User: What surface does this minibinder cover on its target, a bacterial dUTPase-like domain-containing protein?

Target: MSILGINEIHKRIKKQALLLNLGKRELKNPEGVGIDLRLGSVHKIVKGGAFIEADSDTKLGKRKGVETKPVAEYLEGRKNQKEIVIKPQQYYLIQTVEWVNTPLDLMPIVHVRTSLFRAGLLLLNSKTDPGYQGKLTMGLANLSSFPVKLQLGARICNIIFYKIKGKTISYRGQHQGGRVSPKKTERQV

Starting binder: GDDDDDDDDDELDLQLKNVDIFLEMLEKAMKRDNKSESDREHDKEAIEYAKSLRKRLLERKRR

A model of the two together, with the target as the first chain:
């Protein structure tokens, strides 16, 4: 069992483009076991009605997502970045600045930075499967009764990489790109 | 000063190199047979992202 140390992560960045669009701090300080990722965009759900259908004996279930709109985006090369208020008791979808190219021998896991959960923010994520390529999309909820301000480009979470032992089990339906808004109803995989 | 990201050409050169590696990987992956339509669409999105990032990095370097 092993977690990649920062030197191994940087080797993978240089050889395999494991991560793209890293912040300056993460490129220069090769210590520890993870890379901080920055807030790249914030989105609100503007139309609900999501549905996740159970599989039948003969077909995989359908799914229908929600509709979202971006409310803030990180602007590369700009010194002044937008601040967004995460309102009390509200739920947002967010994406990272960074793009992840997960090889078949690694499984990334993301952890919220302490500053966010100490402020009352809950960061919701799922595992990222080997072979995934894209920005990371996560849920962000403010569980406190008080607003929290986040600046676009702030470091919000940390990604670590687990080395997979043995063969990766055949996985159908890995989807690339990291979409926030689904295009249409589709079959699950 | 030392904290000015706009002056770090070594960082920008490293990131450009990484983008070029990614584009090479994508070009090879697109030549493989037996990709689904969904996989091909995602490859195109990845290429568009990589090209856009490359353009933005070059613009930052020239400033």
């Amino acid at each position: 069992m092993s977690i990649l140390g920062i030197n191994e992560i940087h080797k993978r960045i240089k050889k395999q483009a494991l991560l793209l669009n890293l912040g300056k701090r993460e490129l220069k300080n090769p210590e520890g076991v993870g890379i901080d990722l920055r807030l790249g965009s914030v989105h609100k759900i503007v139309k609900g009605g999501a549905f996740i259908e159970a599989d039948s004996d003969t077909k995989l279930g359908k799914r229908k997502g929600v509709e979202t709109k971006p409310v803030a985006e990180y602007l590369e090369g700009r010194k002044n970045q937008k601040e967004i208020v995460i309102k009390p008791q509200q739920y947002y979808l967010i994406q990272t600045v960074e793009w992840v190219n997960t090889p078949l021998d690694l499984m990334p896991i993301v952890h919220v930075r302490t500053s966010l959960f100490r402020a009352g923010l809950l960061l919701l994520n799922s595992k990222t499967d080997p072979g995934y390529q894209g920005k990371l999309t996560m849920g962000l909820a403010n569980l406190s009764s008080f607003p929290v301000k986040l600046q676009l480009g702030a470091r919000i979470c940390n990604i670590i990489f687990y080395k997979i032992k043995g063969k990766t089990i055949s996985y159908r339906g890995q989807h690339q790109g990291g979409r926030v808004s689904p295009k249409k109803t589709e079959r699950q995989v | 000063g030392d904290d000015d990201d706009d002056d770090d050409d070594d960082e920008l050169d490293l990131q450009l190199k990484n983008v070029d590696i990614f584009l090479e990987m994508l070009e090879k992956a697109m030549k493989r047979d037996n990709k689904s339509e969904s996989d091909r669409e995602h490859d195109k999105e990845a290429i568009e992202y990589a090209k856009s990032l490359r353009k933005r990095l070059l613009e930052r370097k020239r400033r």

Model: Its two helices cover a patch around target Leu20 and Trp99, bordered by lysine-rich helices and polar loops. Every structure and outcome here is a computed prediction, with no experiment behind it. Each design mutates the incumbent, the best binder so far.

User: What does histidine in place of Asn18 do?

Model: Asn18, in the binder's first helix, rests against target Ile13. The mutation is predicted to boost binding and is kept. Histidine's ring may cover Ile13 better, although binder Leu14 loses target Lys14.

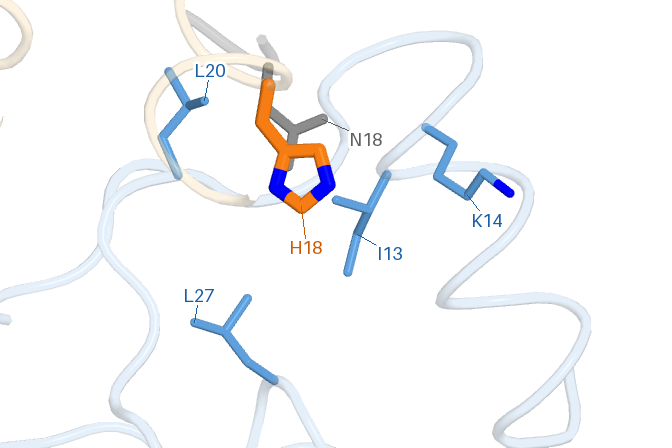
Histidine (orange) in place of Asn18 (gray), with target Ile13, Lys14, Leu20 and Leu27 (blue). The close-ups each come from a single predicted structure, whose polar contacts are dashed; the text goes by what most predictions agree on, which may be fewer bonds.

User: And threonine in place of His42, with tyrosine in place of Ala46?

Model: From the second helix, His42 touches target Gln176 and Ala46 meets target Trp99. The modelled interaction gets weaker, so the incumbent stays. Tyrosine reaches target Trp99 and Gln133, while threonine has no steady partner. Either crowding or the lost contact could be responsible.

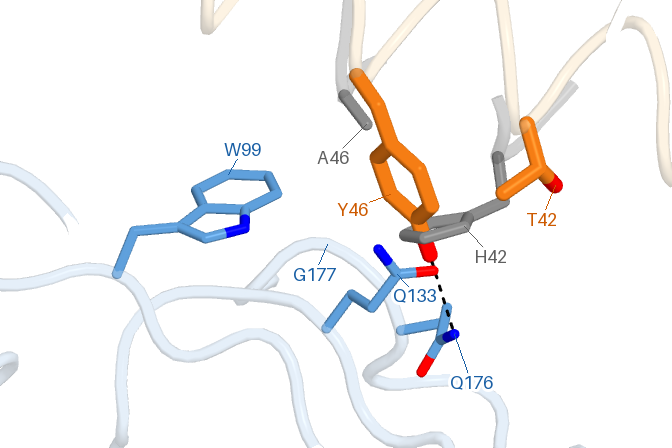
Tyrosine in place of Ala46 and threonine in place of His42, near target Trp99, Gln133 and Gln176.

User: What about valine in place of Ile21 and glutamine in place of His42?

Model: Ile21 lies against target Lys14, and His42 against target Gln176. This design is superior by the score and becomes the incumbent. Valine meets target Gln16, while glutamine makes no lasting contact. The smaller valine may fit better, but neither mutation is isolated.

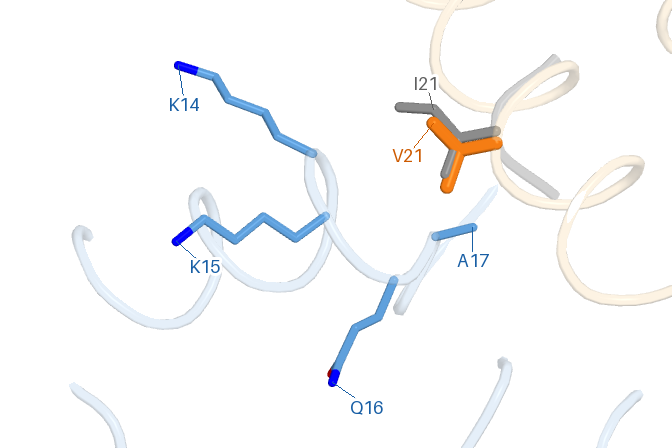
Valine in place of Ile21, beside target Lys14 and Gln16.

User: Proline in place of Val21, plus methionine in place of Phe22?

Model: Val21 touches target Gln16, and Phe22 nestles among target Ala17, Leu20, Trp99, Asn101 and Gln133. The predicted effect is strongly negative, and both are dropped. The binder cannot be placed reliably. Proline probably disrupts the helix, and methionine lacks the ring's broad face.

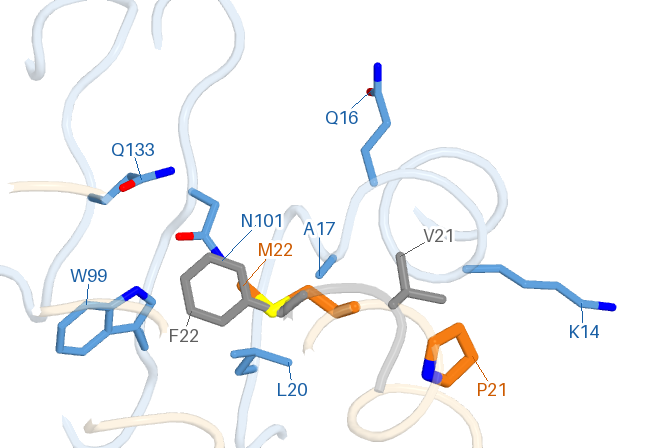
Methionine in place of Phe22 and proline in place of Val21, with target Gln16, Leu20 and Trp99.

User: How about asparagine in place of Gln15 and tyrosine in place of Phe22?

Model: Gln15 leans on target Leu27, and Phe22 occupies the Trp99 patch. The modelled interaction gets stronger, so both carry forward. Asparagine touches target Asn21 and hydrogen-bonds to the target's Leu22 backbone. Tyrosine retains most of the ring's packing and hydrogen-bonds to target Trp99 and Gln133, plausibly suiting this partly polar patch. Either mutation could contribute.

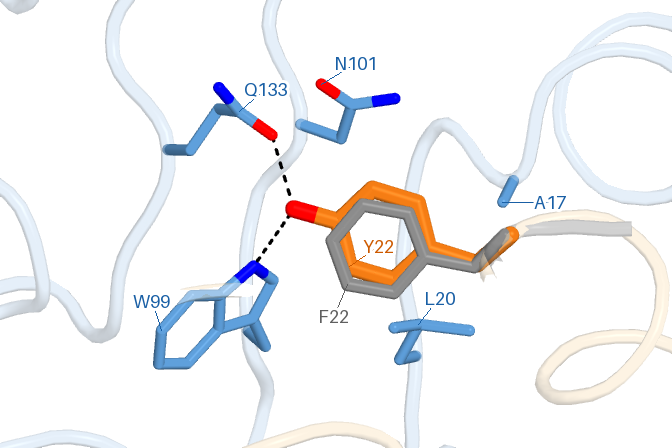
Tyrosine in place of Phe22, among target Leu20, Trp99, Asn101 and Gln133.

User: Phenylalanine in place of Leu14, with methionine in place of His18?

Model: Leu14 now contacts target Leu27, and His18 target Ile13. The pair is predicted to diminish binding and is discarded. Both new side chains reach target Ile13 and Lys14, but binder Val21 loses target Gln16, perhaps because added bulk shifts the helix.

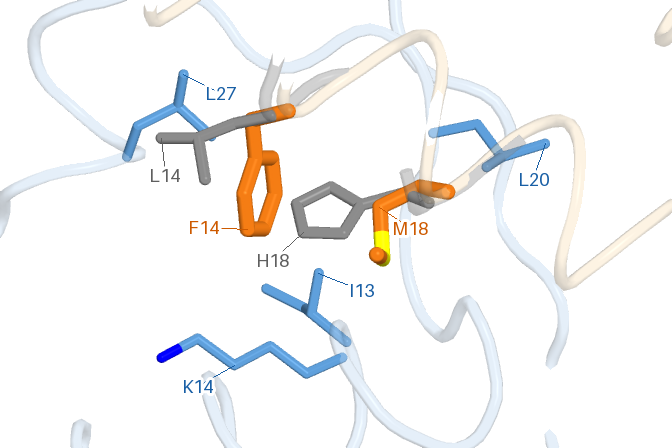
Methionine in place of His18 and phenylalanine in place of Leu14, near target Ile13, Lys14 and Leu27.

User: What happens with isoleucine in place of Asn15 and asparagine in place of Ala46?

Model: Asn15 bonds to the target's Leu22 backbone, while Ala46 grazes target Trp99 and Gln133. This design is far inferior by the score, leaving the incumbent standing. No trustworthy bound arrangement emerges. Isoleucine's side chain cannot hydrogen-bond, which may matter, though position 46 may also lack room.

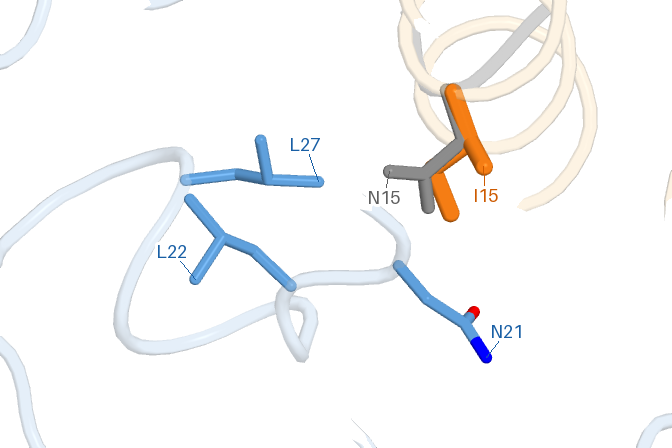
Isoleucine in place of Asn15, with target Asn21, Leu22 and Leu27.

User: Glutamate in place of Asp7 and valine in place of Glu11?

Model: Asp7, in the binder's acidic tail, touches target Lys24 and pairs with Lys28; Glu11 lies along target Lys24 and Leu27. The predicted effect is positive, and both join the incumbent. Valine contacts target Lys24, Leu27 and Lys28, probably suiting the leucine and the lysines' hydrocarbon stems. Glutamate only brushes target Gly77, but binder Asp2 and Asp3 gain backbone hydrogen bonds with target Lys79, so a repositioned tail may also help.

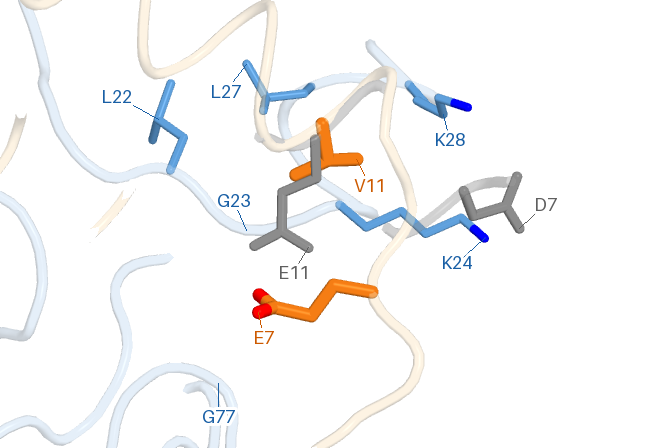
Valine in place of Glu11 and glutamate in place of Asp7, near target Lys24, Leu27, Lys28 and Gly77.

User: And methionine in place of Ile47?

Model: Ile47, in the second helix, has no regular target partner. Predicted binding is essentially unchanged, and the incumbent stays. Methionine finds no partner either, presumably lying outside the interface.

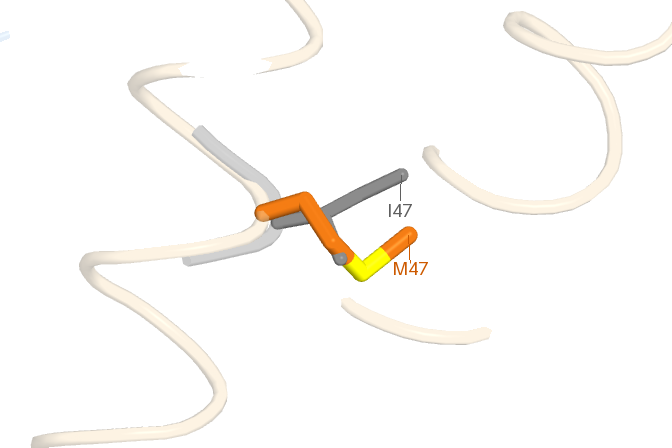
Methionine in place of Ile47, with no target residue near enough to draw.

User: Glutamine in place of Met25, plus lysine in place of Ser38?

Model: Met25 touches target Gln16, while Ser38 makes no stable contact. The modelled interaction holds about level, so neither is kept. Glutamine adds a hydrogen bond to Gln16's backbone, lysine stays unengaged, and binder Glu45 loses its salt bridge to target Arg179. Gain and loss may cancel.

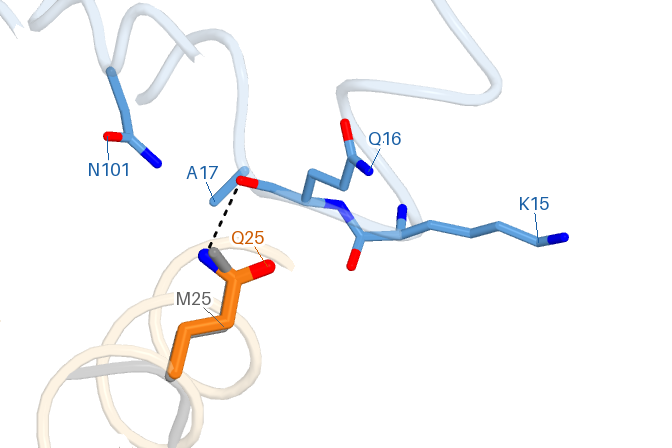
Glutamine in place of Met25, beside target Gln16 and Asn101.

User: What about glutamate in place of both Asp8 and Arg40?

Model: Asp8 forms salt bridges with target Lys24 and Lys28; Arg40 has no steady target contact. The design is inferior by the score and is set aside. Neither glutamate engages, and binder Asp2 and Asp3 release target Lys79. Despite equal charge, aspartate's shorter reach may position the tail better.

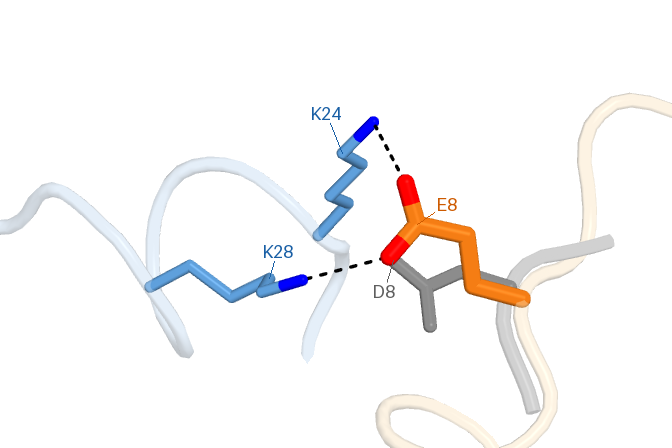
Glutamate in place of Asp8, with target Lys24 and Lys28.

User: Methionine in place of Val11 and isoleucine in place of Val21?

Model: Val11 sits against target Lys24, Leu27 and Lys28, and Val21 against target Gln16. These mutations are predicted to diminish binding, so the valines stay. Methionine loses Lys28, and isoleucine only skims its target neighbours. Both sites seem to suit compact side chains.

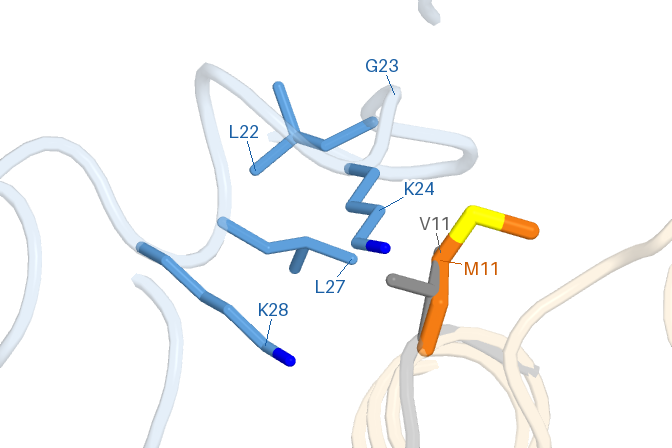
Methionine in place of Val11, near target Lys24, Leu27 and Lys28.

User: How does alanine in place of Asp5 fare?

Model: Asp5 shares a backbone hydrogen bond with target Gly77 and lies against target Arg78 and Lys79. The predicted effect is roughly neutral, and Asp5 remains. Alanine preserves these contacts, suggesting that they need no carboxylate.

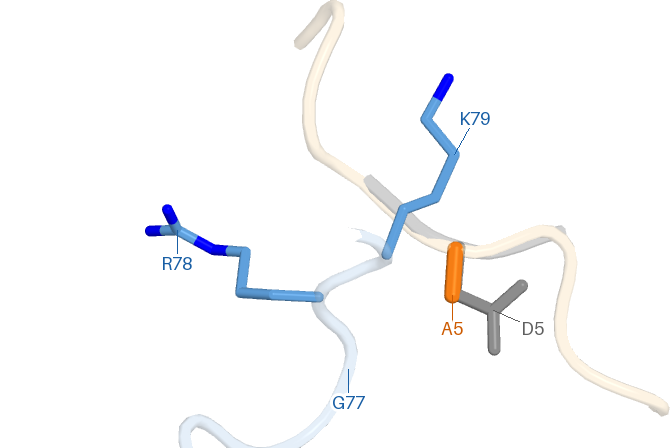
Alanine in place of Asp5, alongside target Gly77, Arg78 and Lys79.

User: Methionine in place of His18, with histidine in place of Tyr49?

Model: His18 meets target Ile13, and Tyr49 target Trp99. The modelled interaction gets much weaker, and neither is adopted. Both contacts persist, while binder Tyr22 trades its hydrogen bond with target Trp99 for one with target Asn101. The contacts do not readily explain so large a drop.

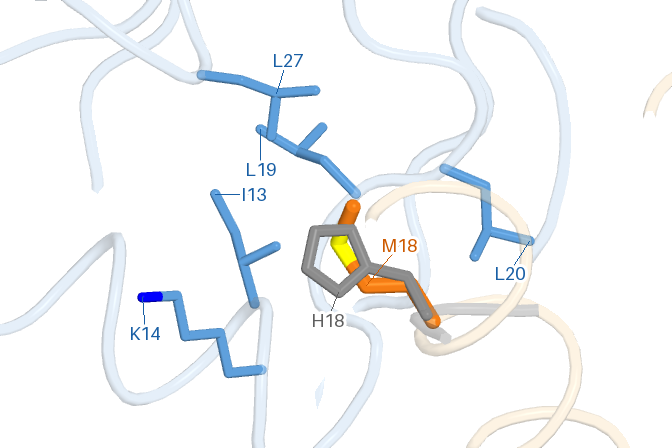
Methionine in place of His18, near target Ile13, Lys14 and Leu20.

User: Glutamine in place of Val21 and histidine in place of Met25?

Model: Both existing residues press on target Gln16. The predicted effect is negative, so the incumbent holds. Glutamine merely grazes target Lys14, histidine finds no steady partner, and binder Tyr22 loses target Trp99. Nonpolar packing here may help seat the helix.

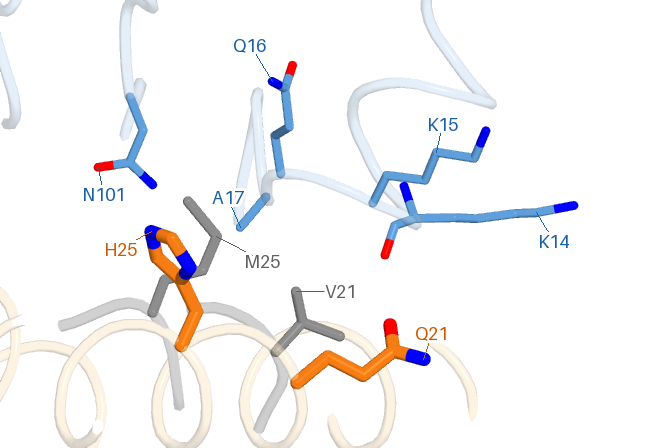
Glutamine in place of Val21 and histidine in place of Met25, with target Lys14, Gln16 and Asn101.

User: And arginine in place of Asn15, with phenylalanine in place of Asp43?

Model: Asn15 engages target Asn21 and Leu22, while Asp43 brushes target Gln133. By the score this design is inferior, and it is dropped. Those contacts survive, but arginine approaches target Arg38 and the binder's tail loses contacts with target Arg78 and Lys79. Repulsion between the arginines is a plausible cause.

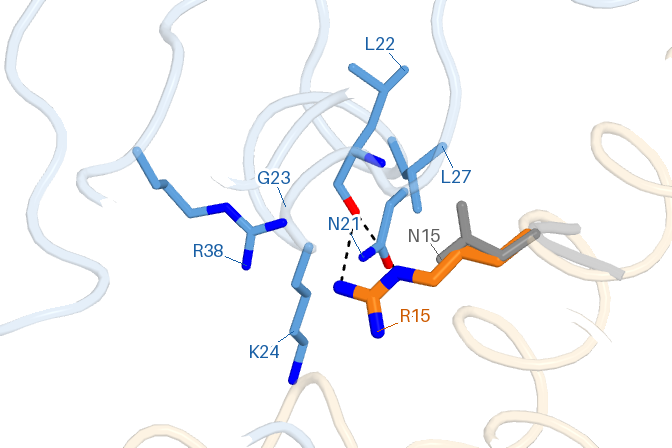
Arginine in place of Asn15, near target Asn21, Leu22 and Arg38.

User: Which design is best overall?

Model: The incumbent carrying Glu7, Val11, Asn15, His18, Val21, Tyr22 and Gln42 is far superior to the start by the score, with a confidently predicted interface.

Its sequence: GDDDDDEDDDVLDLNLKHVDVYLEMLEKAMKRDNKSESDREQDKEAIEYAKSLRKRLLERKRR

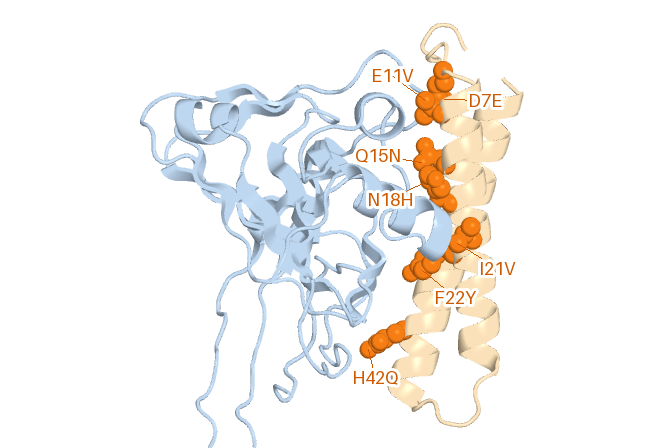
The final complex, with target pale blue, binder pale orange and side chains that differ from the start as orange spheres.

User: What does this target want from a binder?

Model: The predictions favor aromatic rings at binder positions 22 and 49 against target Trp99, with a hydrogen-bonding tyrosine at 22. Along the first helix, they favor compact valines at 11 and 21, a short amide at 15 for the target's Leu22 backbone, and histidine at 18 against target Ile13. At the edges, binder Asp8 pairs with target Lys24 and Lys28, the tail's backbone follows target Gly77 to Lys79, and binder Arg56 and Arg60 meet target Glu76.

They disfavor proline or larger residues at 21, losing the ring at 22, isoleucine or arginine at 15, methionine at 18, histidine at 49, a longer acid at 8 and added bulk at 46. These mutations come in pairs, so individual blame remains an inference.